Holding a protein by an exposed strand edge poses a mixed chemical problem: the backbone offers hydrogen bonds, while the side chains around it may be oily, polar or charged. The site considered here, on a bacterial LpdD-like chaperone-like domain-containing protein, combined such a strand with a loop and a helix bearing both positive and negative charges. All structures were modeled, so every effect on binding should be read as a prediction, not a measurement.

The target sequence was: MQTPPINPETKTIVVKNGEGRYQITLTATLTGNGIIAQLLGGEKPHVGGVVLSVPRPSLTGEGISCDTWILPVPGHKDVEAARPVAEMICRVTQQTTVVAAGIHINQAENWELEIILNNCLAAAREMIDRSHCPKNH

The starting 90-residue minibinder was: NVNGAVSSEEFRIFLESAKKVFEQMLKEKGGNQMVYVPVDDFLAATRQEIKKENGYDLSKEQKEALREYLKERFGDSVLLTPEALKKLYQ

Backbone model:
């Protein structure tokens, strides 16, 4: 296979959602065969894990589903937010999707984790919408 | 829980088939990495195994009861690790 050319024209979409200590930033780079994304936020953004969602026909016989591999940094639960985000992006766009995540809230309670997850999913929905919007016409 | 919709024998067959499907998916997808498969896909694969080995398919009521059984133990997606297989029997 020939060395691929350097292509400076990947599209990157940045979405911020939530406020204060619950703000998250989803940065997604659209490629020719998938989406590479970062999901960072809270009080101490970091690297807590990576997930990969790969689309396939649903085993129910209808539509597209996906399988999701997770690779957590030991002691971190960031993949718990990254997984549903990657799955949503993957199912809707039918694109292989990578999400690296690092969101930290000091002494987070369950209701705060729910706020974070909802902010992440909302950011993912906005990113998906913007990935389909630009028509050059 | 398999109240009224699924007999004790049907539930035993379900668990046996689900275990086989789980182990096959773990071998095919898991390896040294952790992978989640949506619970509805896992149930669909288990139904196919039941049909293959026993000649019947689950009714709509049985599917829903067993779907709730799986969701109570795995949530929306099944984690394919040897440790997680134990949840099928809890």

In the starting model, the backbones of binder M34 and Y36 paired with those of target I70 and T68. Binder K29, in the first helix, formed a salt bridge with target D67, while binder D41 and A44, in the second helix, met the target loop around L59.

The first variant, K29->R with Y36->S, came out ahead in the prediction. Binder R29 kept the salt bridge to target D67 and the proximity to positively charged target R56, but traded a backbone hydrogen bond to target W69 for packing against that residue. In the binder's first strand, S36 preserved the pairing with target T68 and gave up the tyrosine's contacts with target I70 and R83, while binder D76 gained a salt bridge to that arginine. The flat guanidinium of R29 may suit tryptophan, and the smaller serine may have freed target R83, but neither edit was tested alone. Both were carried forward in the current lead.

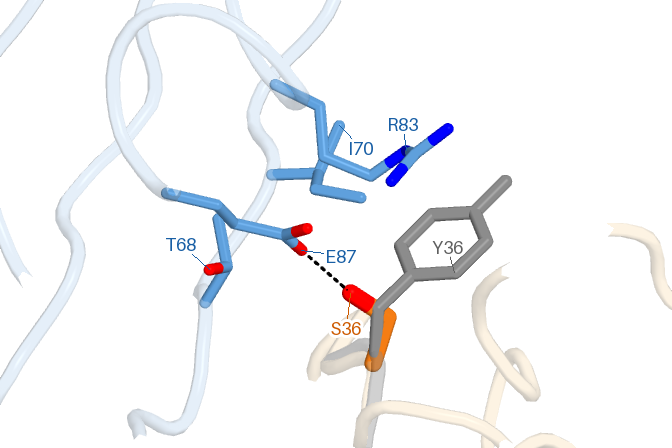
The Y36->S edit is shown with the old side chain in gray, the new one in orange, and target T68, I70, R83 and E87 in blue. Only one of the repeated predictions is pictured each time, with dashes for its possible hydrogen bonds; some don't hold up in repeat predictions, and the text doesn't count them.

Combining Q33->K with S36->F was predicted to be severely damaging. In the current lead, binder loop residue Q33 lay against target W69 and hydrogen-bonded to it, while binder S36 paired with target T68. The variant could not be placed reliably on the target. Lysine may have been a poor substitute for the neutral amide, or phenylalanine may have crowded the strand's surroundings.

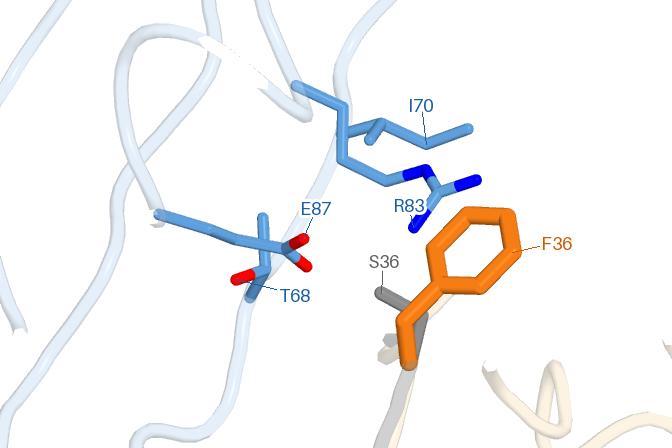
The S36->F edit is shown with target T68, I70, R83 and E87.

With Q33->D and A44->K, predicted affinity fell sharply. Binder Q33 had contacted target W69, and binder A44 had rested against target L59 and T60. No dependable complex emerged. Both edits put charge beside uncharged surfaces, where shedding water could be costly, but their effects could not be separated.

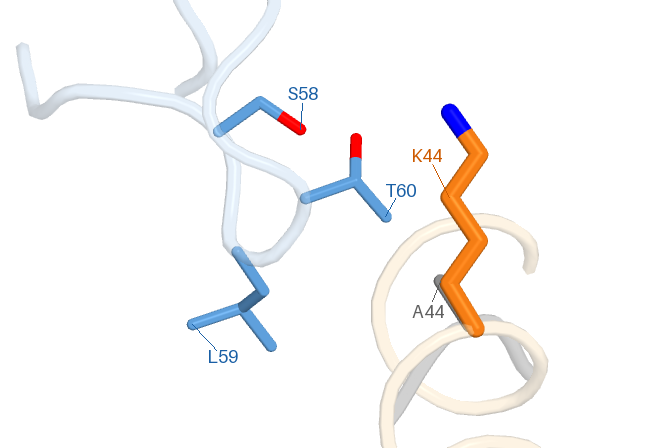
The A44->K edit is shown beside target S58, L59 and T60.

The variant carrying M34->G and D76->Q, both in binder loops, was a poorer predicted binder. Glycine retained the backbone hydrogen bond to target I70 but lost the methionine's packing against target I70 and P72. Glutamine made no lasting contact where aspartate had paired with target R83. Either the nonpolar or the ionic loss could have contributed.

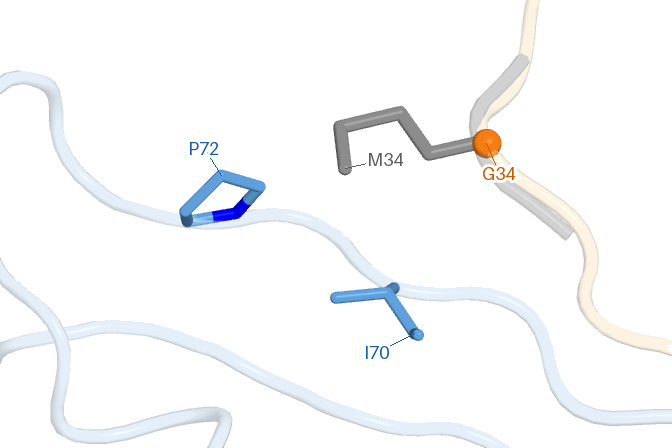
The M34->G edit is shown with target I70 and P72.

S36->E together with L79->V came out far behind in the prediction. Binder S36 had paired with target T68, whereas L79, in the binder's second strand, only grazed target I70. The new contacts were unknown because the binding mode was uncertain. A glutamate at position 36 might have been repelled by target E87, although valine could also have disturbed the binder's own packing.

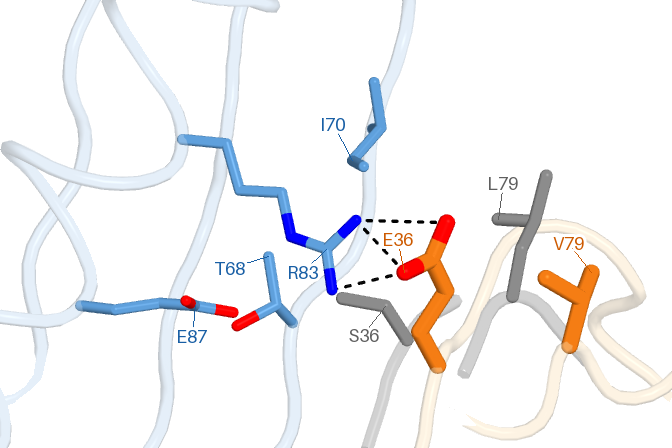
The S36->E and L79->V edits are shown with target T68, I70, R83 and E87.

On its own, R29->Y was predicted to be very harmful. The binder's arginine had combined a salt bridge to target D67 with packing on target D67 and W69, and the tyrosine variant had no convincing placement. An aromatic ring offers a flat surface but no positive charge, which suggested that the ion pair was an important part of this contact.

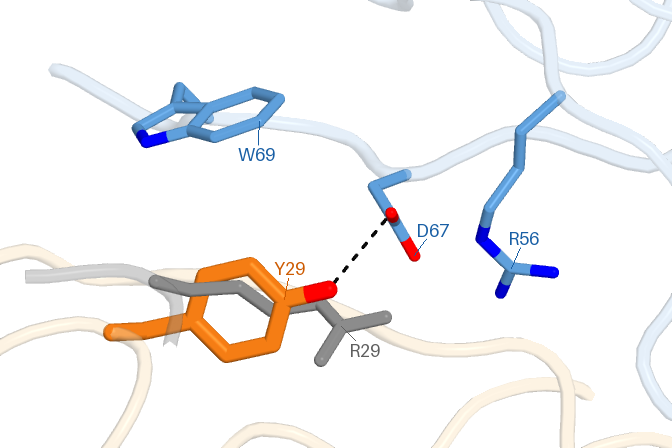
The R29->Y edit is shown with target R56, D67 and W69.

The neighboring edits D40->E and D41->N, in the second helix, greatly lowered predicted affinity. Binder D40 had only brushed target T60. Binder D41, however, had formed a salt bridge with target R56, hydrogen-bonded to target S58, S65 and the L59 backbone, and packed against that leucine. No reliable complex was obtained. Asparagine preserves size but removes the charge and replaces an acceptor oxygen with a donor group, making it the likelier cause, though it was not isolated.

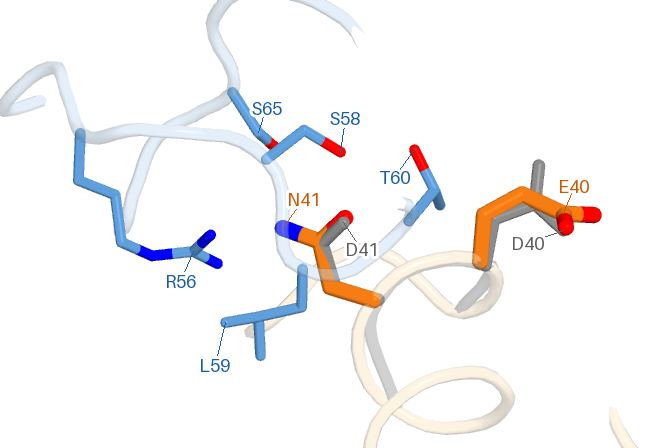
The D41->N and D40->E edits are laid onto the current lead's pose with target R56, S58, L59, T60 and S65.

Pairing M34->S with D41->Q gave a much poorer predicted binder. Serine offered little to replace the methionine's nonpolar contact with target I70 and P72. Glutamine was neutral and longer than the aspartate that had fitted among target R56, S58 and S65. Either mismatch might explain why the model found no clear binding arrangement.

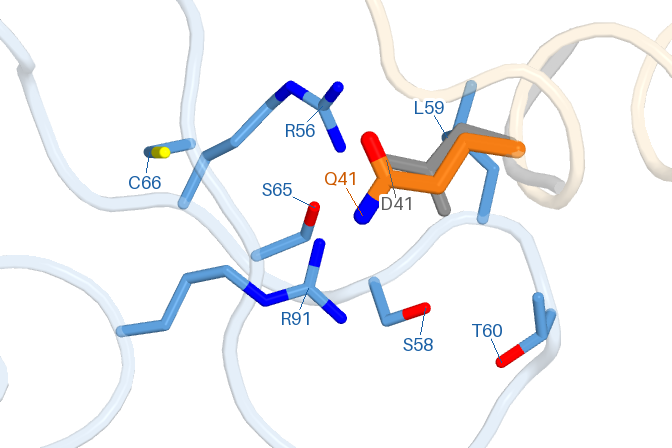
The D41->Q edit is laid onto the current lead's pose with target R56, S58, L59, T60, S65, C66 and R91.

S36->Y with S77->V was predicted to be highly damaging. Binder S36 had paired with target T68, and S77, in the binder's second strand, had hydrogen-bonded to target R83 and E87, which a valine side chain cannot do. The variant's position on the target was unresolved. Tyrosine had been compatible with strand pairing in the starting design, so the lost serine hydroxyl at 77, or the combination of edits, plausibly mattered.

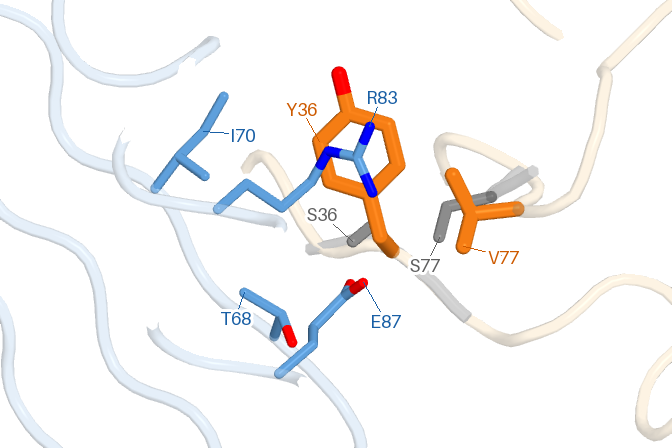
The S36->Y and S77->V edits are shown with target T68, I70, R83 and E87.

Q33->L alone sent predicted affinity steeply down. The binder's glutamine had both packed against and hydrogen-bonded to target W69, and no trustworthy complex was found with leucine. Since leucine has comparable bulk but no polar group, nonpolar contact alone was apparently insufficient here. The amide may also have helped to shape the binder loop.

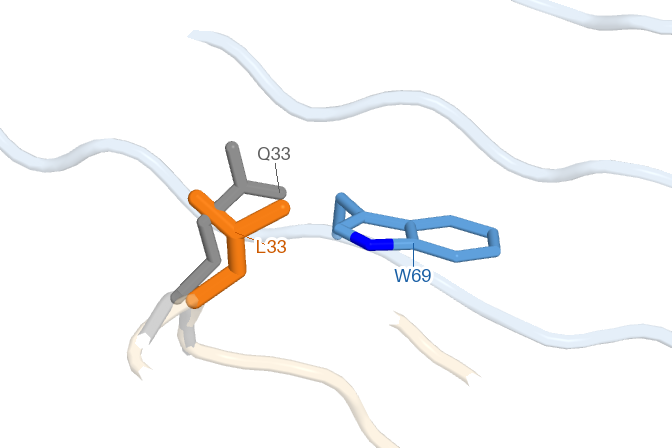
The Q33->L edit is shown beside target W69.

The single edit D76->Q came out behind in the prediction. Neutralizing this binder loop residue removed its unfavorable approach to target E87, but also its salt bridge with target R83, and binder S77 lost its hydrogen bond to the same arginine. The attraction seemed to outweigh the repulsion. This edit could therefore have accounted for the decline seen when it accompanied M34->G, leaving the methionine's contribution uncertain.

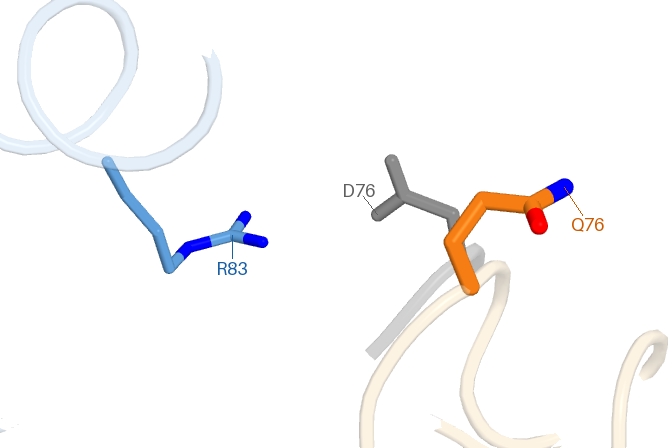
The D76->Q edit is shown with target R83.

When M34->E was combined with D41->V, predicted affinity fell greatly. Binder M34 had lain against target I70 and P72, a nonpolar patch ill suited to a carboxylate. Valine could supply neither the charge that binder D41 had offered target R56 nor its hydrogen bonds to target S58, S65 and L59. The complex could not be modeled with confidence, and either edit might have been responsible.

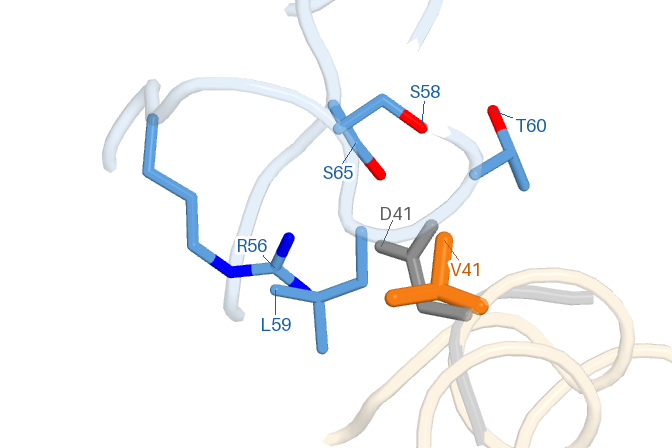
The D41->V edit is laid onto the current lead's pose with target R56, S58, L59, T60 and S65.

D76->E was predicted to be harmful. Although glutamate kept the negative charge, it formed no persistent target contact, and both the salt bridge and the binder S77 hydrogen bond to target R83 disappeared. Taken with the glutamine result, this suggested that the shorter reach of aspartate mattered and that charge alone was not enough.

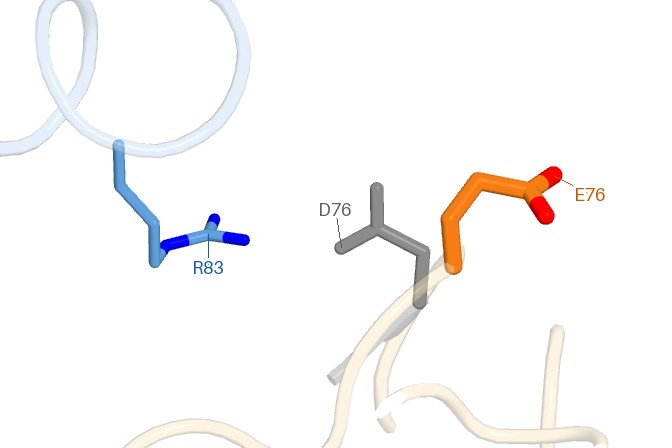
The D76->E edit is shown with target R83.

The A44->F variant was a poorer predicted binder. Phenylalanine rested on target L59 and T60 as alanine had, but elsewhere binder D76 and S77 both lost their bonds to target R83. The bulkier side chain may have tilted the binder enough to loosen that part of the interface.

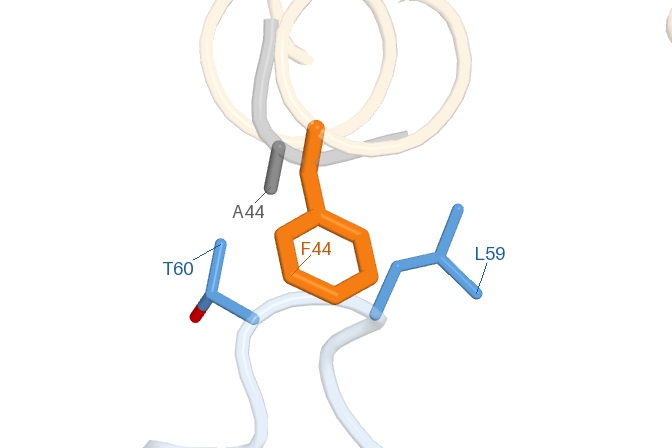
The A44->F edit is shown with target L59 and T60.

M34->L with D41->K came out far behind in the prediction. Leucine preserved the nonpolar character that had suited target I70 and P72, whereas lysine reversed the charge that had paired with target R56. No credible placement was found. Repulsion from that arginine was the more plausible cause, although neither edit was examined separately.

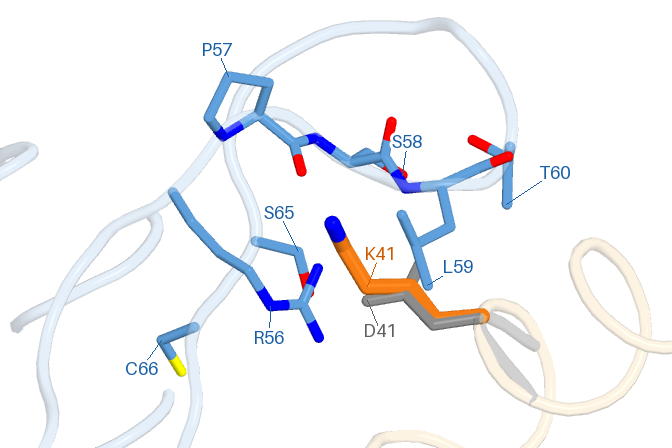
The D41->K edit is laid onto the current lead's pose with target R56, P57, S58, L59, T60, S65 and C66.

Q48->Y, in the binder's second helix, was predicted to be tolerated, with essentially no change. Glutamine had only skimmed target L59, and tyrosine made no consistent contact, as might be expected at the rim of an interface. The edit was not carried forward.

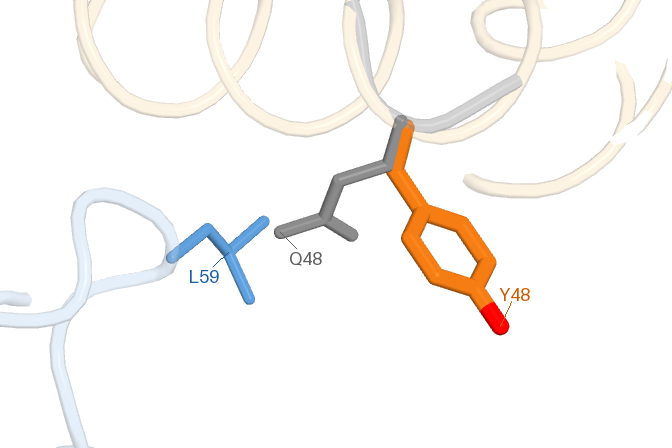
The Q48->Y edit is shown with target L59.

With L26->R, in the binder's first helix, predicted affinity rose greatly. Neither leucine nor arginine maintained contact with the target, so the contacts did not explain the gain. An indirect effect on the binder's conformation or overall charge was possible. This variant became the current lead.

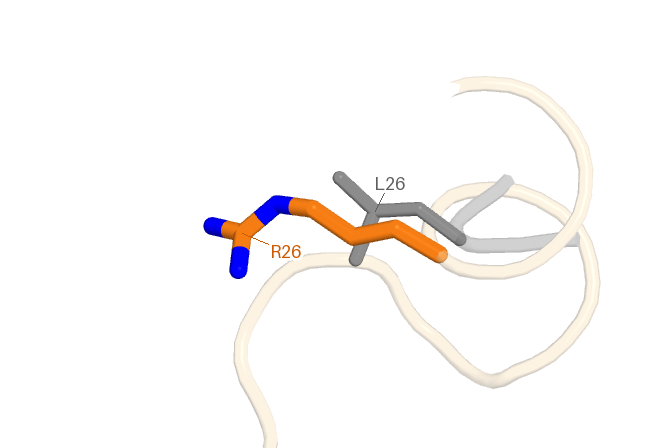
The L26->R edit is shown with no target residue near enough to be drawn.

The best design overall carried L26->R, K29->R and Y36->S, and was a far better predicted binder than the start, with a confidently modeled interface. Its sequence was: NVNGAVSSEEFRIFLESAKKVFEQMRKERGGNQMVSVPVDDFLAATRQEIKKENGYDLSKEQKEALREYLKERFGDSVLLTPEALKKLYQ

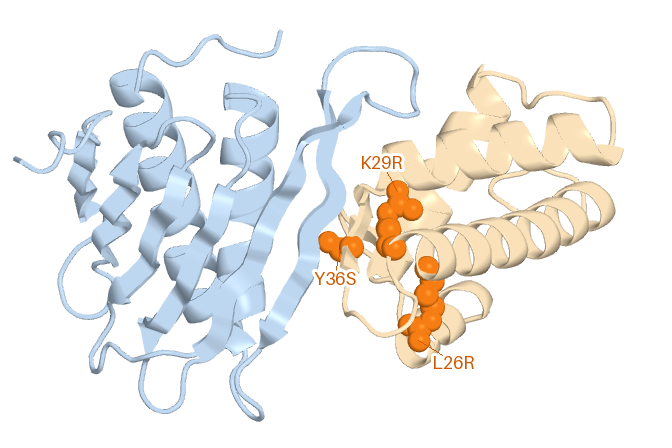
The final complex is shown with the target in pale blue, the binder in pale orange, and the side chains that differ from the start as orange spheres.

Taken together, the predictions favored a binder that paired its backbone at positions 34 and 36 with target I70 and T68 and surrounded that pairing with well-fitted polar groups. They favored arginine at binder position 29, against target D67 and W69, and glutamine at 33, against target W69; tyrosine and leucine, respectively, were very damaging in the models. Aspartate at 41 appeared to anchor the binder among target R56, S58, L59 and S65, since every variant that neutralized or reversed its charge fared far worse, though each carried a second edit. Binder M34 and V35 supplied nonpolar packing whose separate value remained uncertain.

Small side chains were favored at binder positions 36, 44 and 77. In the final model, A44 lay against target L59 and T60, both serines hydrogen-bonded to target E87, and S77 also reached target R83. Aspartate was preferred to longer residues at binder position 76, although its salt bridge was not among the final contacts, and arginine was preferred to leucine at 26 for reasons that remained unclear. The predictions thus argued against removing matched charges, replacing hydrogen-bonding groups with oily ones, and adding bulk where a small residue already met the target.